The target is a cupin domain-containing protein from Halobacteria.

Target sequence: MSDEYSIVRVDDVEPKPSKSSGTDHVDLVEQLGCTEMRPKVWYLSPGDAMSYHRQTEQEELYYVLRGPGRMKIAGELLDVPEGTAVRIPPETNRQVLNDTDSEHVWLIVGAPPATDDGRPASGDD

Starting nanobody, numbered sequentially along the chain like the target: QVQLVESGGGLVQAGGSLRLSCAASGFTLRIIDEWWYRQAPGKEREWVAAIQAKHGITWYADSVKGRFTISRDNAKNTVYLQMNSLKPEDTAVYYCNVLAIGRGGRATEYWGQGTQVTVSA

The predicted pose of the binder on its target:
Amino acid sequence: MSDEYSIVRVDDVEPKPSKSSGTDHVDLVEQLGCTEMRPKVWYLSPGDAMSYHRQTEQEELYYVLRGPGRMKIAGELLDVPEGTAVRIPPETNRQVLNDTDSEHVWLIVGAPPATDDGRPASGDD
Amino acid sequence: QVQLVESGGGLVQAGGSLRLSCAASGFTLRIIDEWWYRQAPGKEREWVAAIQAKHGITWYADSVKGRFTISRDNAKNTVYLQMNSLKPEDTAVYYCNVLAIGRGGRATEYWGQGTQVTVSA
């Protein structure tokens, strides 16, 4: 069995704006060659928000690397302090936002791997 | 207190057009994003279109893509939903929803009371 691994220093990678929200991110799937998960590091400037959306296949882990974090989940606005982990199953609507004066940083990991899995929020929330 | 007021609804024949407006009052809102939802009788409320204020990125439900256009007029603090090629299936009460940073510096969600759109065959 191979013990192959990969290492990247995220700070050495230039973030790119996402097409869905314009929010800067580093895509670790490409940087690390991930096969079973889709990790990304997201950078939110003051007033930034990701889209309010859902996934159709992927379960996602959201982790606040630099907070304070804020999320809308299933219609409810929540504080997500630094160092907090949030698990969100497929179909649950979610949005990350920055309503503070400083940069927020999130690690977001989706699995199983899927491309173009995100859809705009649905339902009454 | 902040209030959202939808307007521009009404009765229209299939194939026609309407433009909905959502005007915010109550000052000093920094809009993060704005959504139009609709709810037909006996059905769950569904999203229709959204616009992100900072980057102007828009999203549309598949059922309205190519027919509806969401836009903002920042000077009037108003968002619009231009609805073209209307179908009877578009009949619903349309609600605007705004996520905005108000006084106190935290994001808050606001809903309007809705405007009726009726599309006759």

All structures and binding effects described here are computed, and none has been measured.

## Mutant 1

Q: What do I101V and G105E do in the nanobody's CDR3?

A: They bring a predicted gain and become part of the incumbent, the best design so far. Val101 rests against the target's Asp99 as isoleucine did, while Glu105 finds no lasting partner. Elsewhere, the binder's Lys54, Leu99 and Arg106 pick up contacts with the target's Gly47, Leu97 and Pro68 backbone, respectively. The binder may sit better overall, but neither mutation can be credited alone.

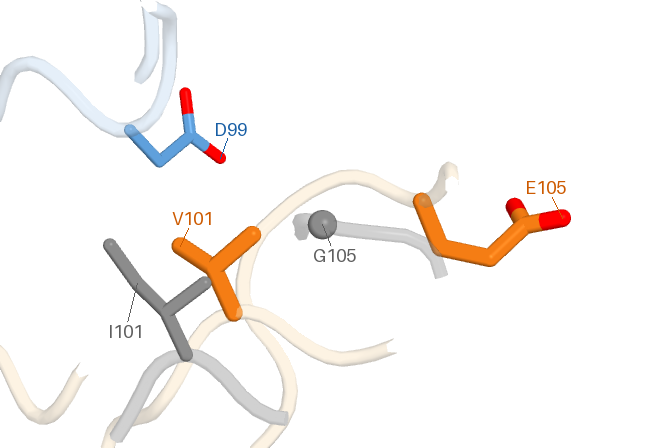
I101V and G105E near the target's Asp99, with old side chains in gray, new ones in orange and target residues in blue. Dashes in these pictures mark polar contacts in a single prediction; the text follows the consensus of the predictions, so the two can differ.

## Mutant 2

Q: What happens with R106K, which keeps a positive charge in CDR3?

A: It is expected to hurt, so arginine stays. Arg106 forms salt bridges with the target's Asp79 and Asp99 and hydrogen bonds to its Pro68 and Gly69 backbone, despite lying against the like-charged Arg70. Lysine remains beside Arg70 but bridges only to Asp79. Arginine's broad guanidinium group can engage several partners at once, which lysine's amine apparently cannot match here.

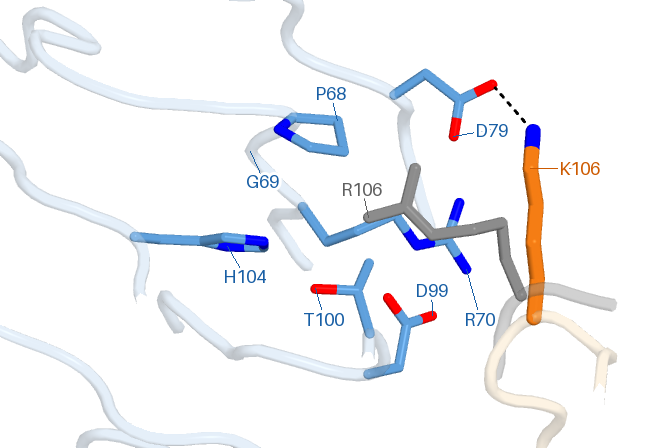
R106K with the target's Pro68, Gly69, Arg70, Asp79 and Asp99.

## Mutant 3

Q: How does R103G, which removes a CDR3 side chain, fare?

A: This mutant is a better predicted binder and becomes the incumbent. Neither residue keeps up any contact with the target, so the interface offers no explanation. Glycine may let the loop bend more comfortably.

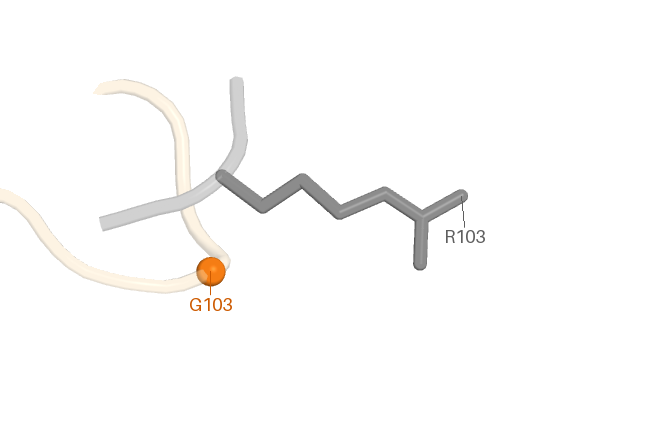
R103G, with no target residue near enough to be drawn.

## Mutant 4

Q: What comes of pairing I57T in CDR2 with T108F in CDR3?

A: The result is a large predicted loss, and neither is kept. Ile57 lies against the target's Ser20 and Ser21, which the smaller, polar threonine only brushes. Position 108 grazes the target's Leu77 with either side chain. The binder's Gln52 and Arg106 also lose hydrogen bonds to the target's Ser21 and Pro68 backbone, respectively. Either mutation could be responsible.

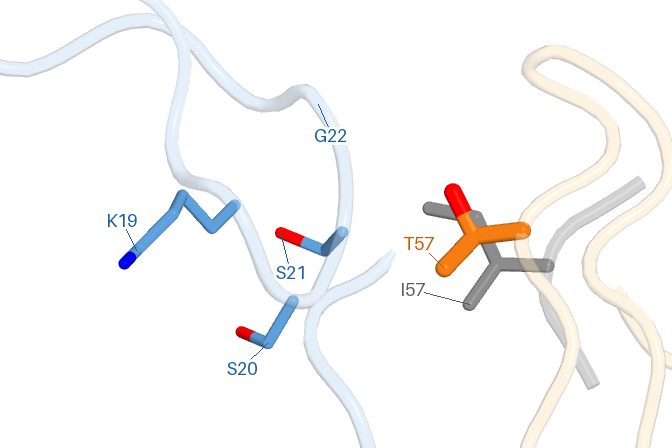
I57T beside the target's Lys19, Ser20, Ser21 and Gly22.

## Mutant 5

Q: What about R30K in CDR1 with K54L, I57V and W59H in CDR2?

A: The set is predicted to stabilize the complex, and all four join the incumbent. Lys30 gives up arginine's hydrogen bond to the target's Asp99 backbone. Leu54 stays against the target's Gly47 and Asp48, without lysine's salt bridge to Asp48 or hydrogen bonds to Ser45 and Pro46. Val57 keeps touching the target's Ser21, and His59 trades contact with its Ser51 for a hydrogen bond to its Ser20 backbone.

Meanwhile, the binder's Gln52 lets go of the target's Ser21 backbone and bonds to Asp48, and the binder's His55 bonds to the target's Gly22 backbone. This rearranged CDR2 network may outweigh the lost bonds, though no single mutation is isolated.

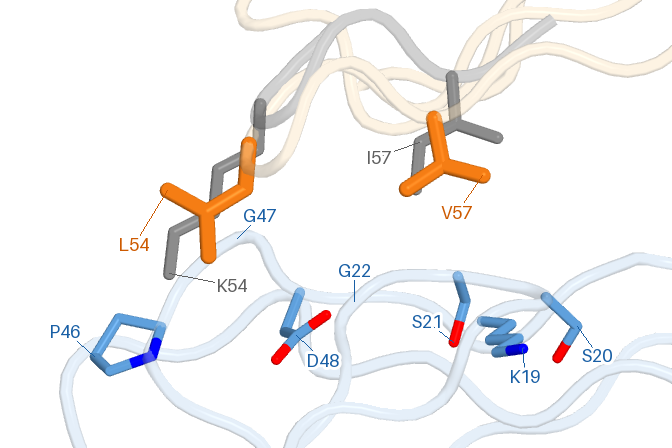
K54L and I57V with the target's Lys19 to Gly22 and Pro46 to Asp48.

## Mutant 6

Q: How do W35F, L54I, V57I and A107K, spread over all three CDRs, turn out?

A: They are predicted to be very harmful and are dropped. The mutant has no reliably modelled position on the target, so its contacts are unknown. In the incumbent, Trp35 leans on the target's Tyr52, and Ala107 makes backbone hydrogen bonds with its Arg70 and Asp99. Lysine might crowd that close approach, but the other mutations are suspects too.

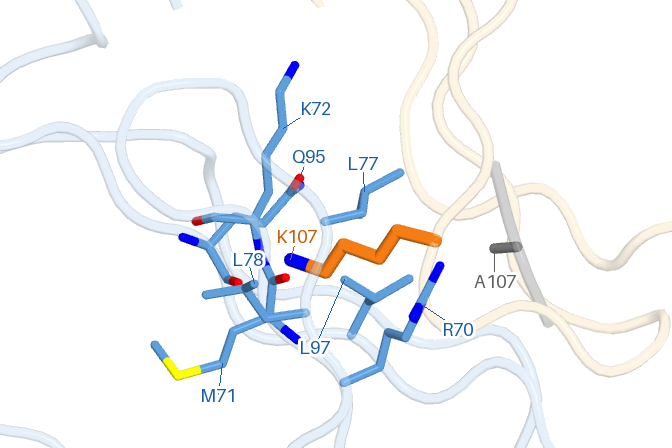
A107K laid onto the incumbent's pose, near the target's Arg70, Lys72, Leu77 and Leu97.

## Mutant 7

Q: What follows from Q52T, L54K and H59W in CDR2, plus R106K?

A: This is a much poorer predicted binder, so the incumbent stands. The shorter Thr52 loses glutamine's hydrogen bonds to the target's Asp48 and Ala49, and Lys106 again misses the target's Asp99 and the Pro68 and Gly69 backbone. Lys54 regains its salt bridge to the target's Asp48, and Trp59 covers the target's Ser20, Ser51 and Pro120, evidently without compensating.

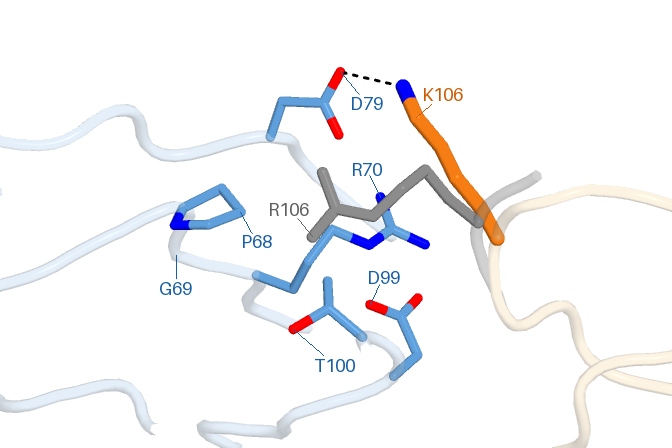
R106K among the target's Pro68, Gly69, Arg70, Asp79 and Asp99.

## Mutant 8

Q: What is the effect of D33L in CDR1, Q52Y and H59N in CDR2, and R106N in CDR3?

A: A large predicted loss rules them out. No trustworthy binding arrangement emerges. All four original residues hydrogen-bond to the target, including Asp33 to the target's Gln95, a bond that leucine's side chain cannot make. Disturbing so many polar contacts together is a plausible cause.

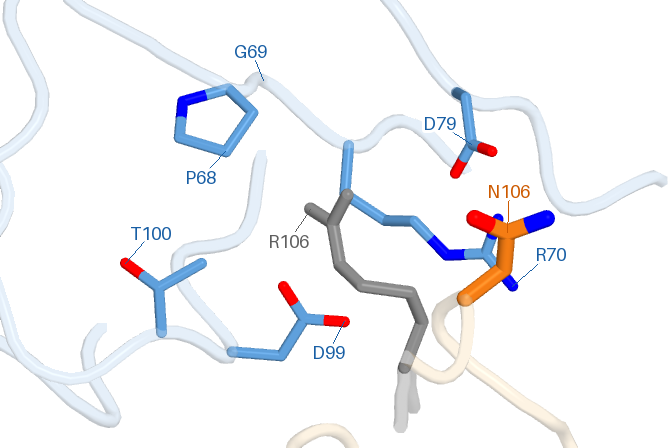
R106N laid onto the incumbent's pose, with the target's Arg70, Asp79 and Asp99.

## Mutant 9

Q: And L54K and V57T in CDR2, with R106K and T108E in CDR3?

A: The combination is predicted to destabilize the complex and is set aside. Lys54 pairs with the target's Asp48, while the binder's Gln52 loses its bond to that residue. Thr57 touches the target's Ser20 and Ser21, and Glu108 only skims its Leu77. Lys106 sheds the same contacts as before and could account for much of the loss.

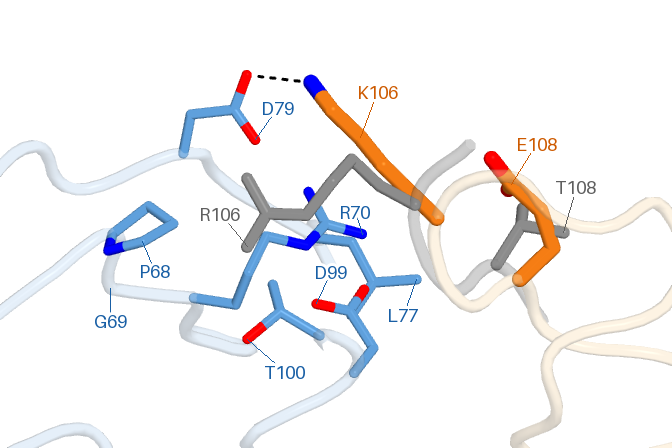
R106K and T108E with the target's Arg70, Leu77, Asp79 and Asp99.

## Mutant 10

Q: How does the nanobody respond to H55F in CDR2 and R106P in CDR3?

A: The pair is expected to hurt badly, and the incumbent remains. The mutant cannot be placed on the target with confidence. Phenylalanine lacks the ring nitrogens with which His55 can bond to the target's Gly22 and Asp48. Proline removes Arg106's charge and constrains the backbone. Either could be costly.

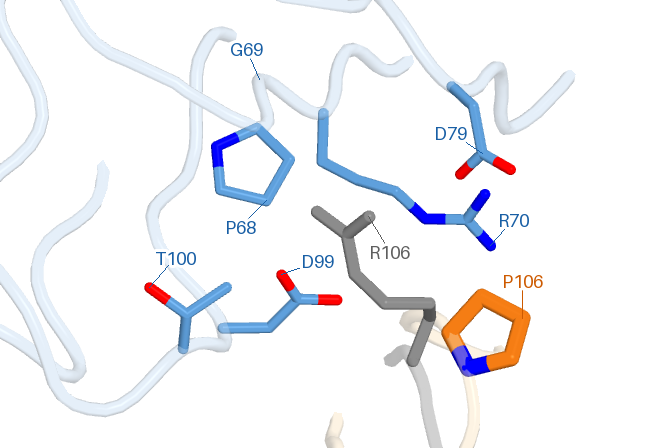
R106P laid onto the incumbent's pose, near the target's Pro68, Arg70, Asp79 and Asp99.

## Mutant 11

Q: What does T108F do by itself in CDR3?

A: It causes a large predicted loss and is discarded. Like threonine, phenylalanine hardly reaches the target's Leu77, so local contacts do not explain the result. Farther away, the binder's Ile32, Trp47 and Gln52 lose contacts with the target's Leu97, Ala121 and Asp48, respectively. The ring may shift how the binder sits, and it could explain mutant 4 without any help from I57T.

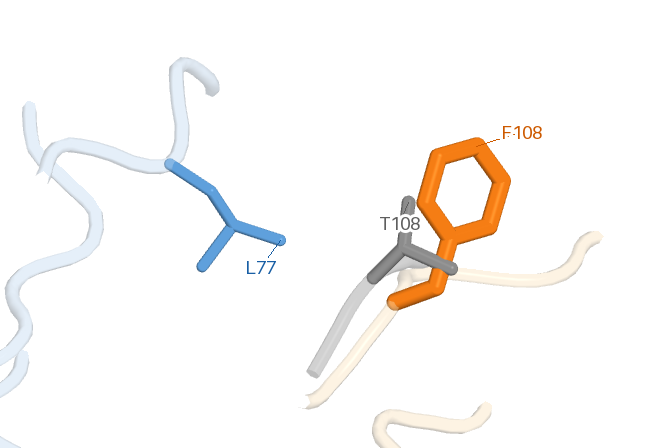
T108F beside the target's Leu77.

## Mutant 12

Q: What happens when K30R restores the original CDR1 residue?

A: It is predicted to be harmless but no better, so lysine stays. Lys30 has no persistent partner, whereas arginine bonds to the target's Asp99 backbone and forms a salt bridge with its Asp101. Such bonds may add little if they compete with water.

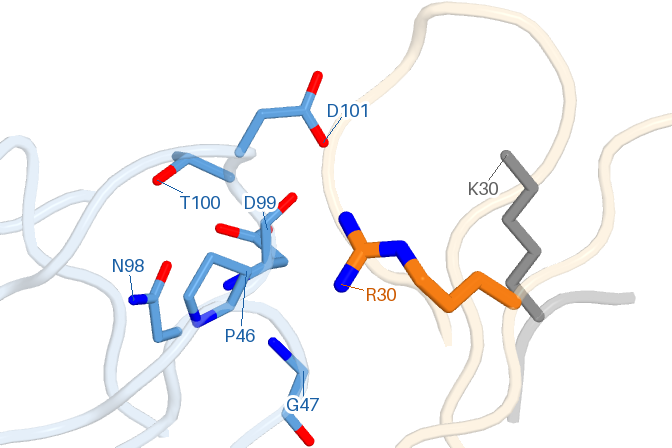
K30R near the target's Asp99, Thr100 and Asp101.

## Mutant 13

Q: What do L54W in CDR2 and R106H in CDR3 do together?

A: They are predicted to destabilize the complex severely, and neither is adopted. Trp54 only brushes the target's Gly47 and Asp48, where leucine sat closely. His106, shorter than arginine and mostly neutral, loses the salt bridges to the target's Asp79 and Asp99. The binder's Ile32 and Leu99 also leave the target's Leu97, suggesting a broadly loosened interface.

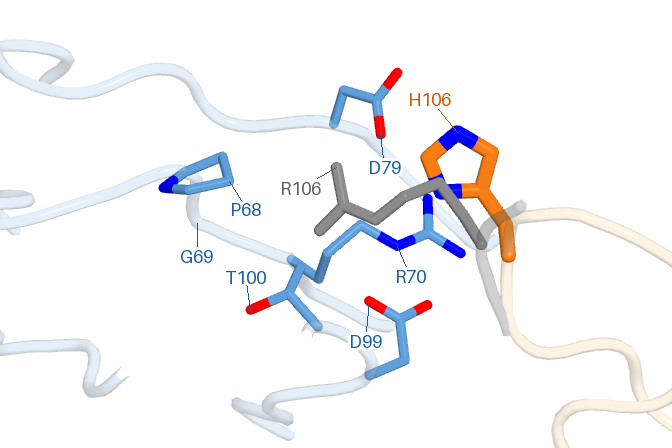
R106H with the target's Arg70, Asp79 and Asp99.

## Mutant 14

Q: How does I32K in CDR1 fare?

A: It is predicted to be harmful, so isoleucine stays. Ile32 nestles against the target's Leu97 and Asp99, while lysine moves to its Gly47 and makes a backbone hydrogen bond there. The binder's Leu29 and Ile31 gain contacts, but its Gln52 loses its bonds to the target's Asp48 and Ala49. A charge in this nonpolar spot seems to rearrange CDR1 at CDR2's expense.

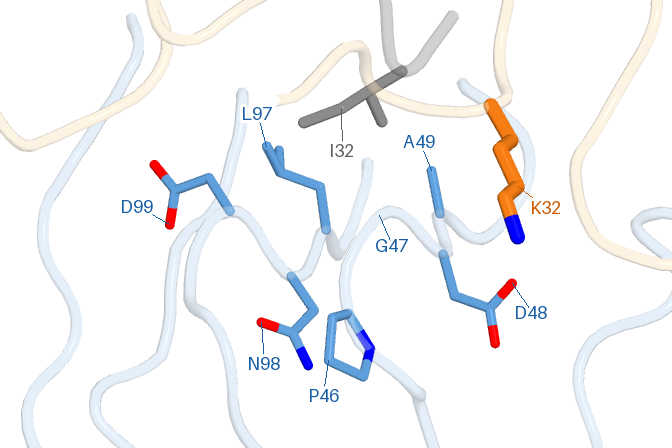
I32K with the target's Gly47, Asp48, Ala49, Leu97 and Asp99.

## Mutant 15

Q: What does the CDR2 reversion H59W do alone?

A: Predicted binding is about unchanged, and histidine is retained. Both residues hydrogen-bond to the target's Ser20 backbone, with tryptophan also lying against its Ser21 and Ser51. Either ring seems to serve. With K30R also neutral, this points toward K54L or I57V as the source of mutant 5's predicted gain, without proving it.

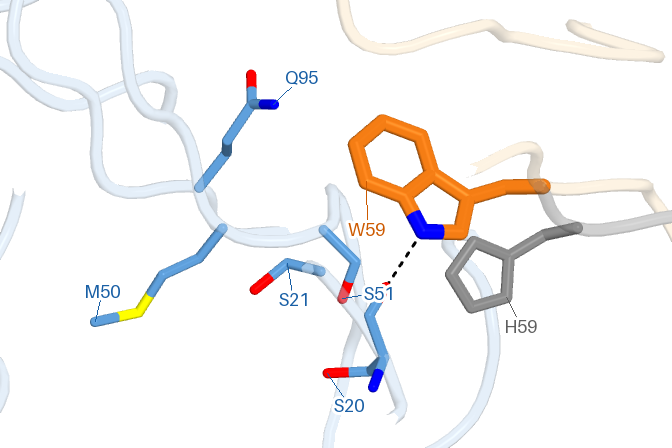
H59W beside the target's Ser20, Ser21 and Ser51.

## Mutant 16

Q: What comes of R106Y in CDR3?

A: The mutant is a poorer predicted binder and is not kept. Tyrosine still lies against the target's Arg70, avoiding the like-charge pairing, but loses arginine's salt bridges and backbone hydrogen bonds. Those bonds appear to be worth more than relief from the repulsion.

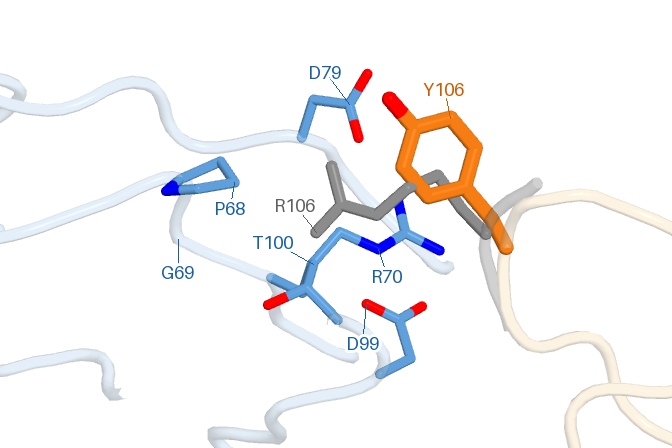
R106Y with the target's Pro68, Gly69, Arg70, Asp79 and Asp99.

## What this target wants

The best design is mutant 5, a large predicted gain over the start. It carries R30K, K54L, I57V, W59H, I101V, R103G and G105E.

Final sequence: QVQLVESGGGLVQAGGSLRLSCAASGFTLKIIDEWWYRQAPGKEREWVAAIQALHGVTHYADSVKGRFTISRDNAKNTVYLQMNSLKPEDTAVYYCNVLAVGGGERATEYWGQGTQVTVSA

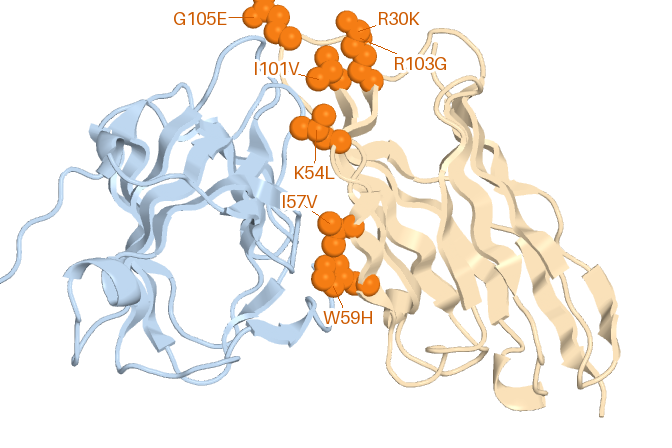
The final complex, with the target in pale blue, the binder in pale orange and side chains that differ from the start as orange spheres.

In CDR3, the predictions favor Arg106, which links the target's Asp79, Asp99 and the Pro68 and Gly69 backbone. Every mutant replacing it is a poorer predicted binder, including those with lysine or tyrosine alone. Glycine is preferred to arginine at binder position 103.

In CDR2, they favor hydrogen-bonding side chains, Gln52 and His55, facing the target's Gly22, Asp48 and Ala49, flanked by the modest nonpolar Leu54 and Val57. These preferences come from combined mutations, so they are less certain. Binder position 59 accepts histidine or tryptophan, and position 30 in CDR1 accepts lysine or arginine.

The binder's nonpolar Ile32 and Leu99 cover the target's Leu97. Its Asp33, Trp35, Trp47, Ala107 and Glu109 also hold the modelled interface, meeting the target's Gln95, Tyr52, Ala121, Arg70 and Lys72, respectively, though none was changed alone. The predictions argue against lysine at binder position 32, phenylalanine at 108, and replacing several hydrogen-bonding residues at once.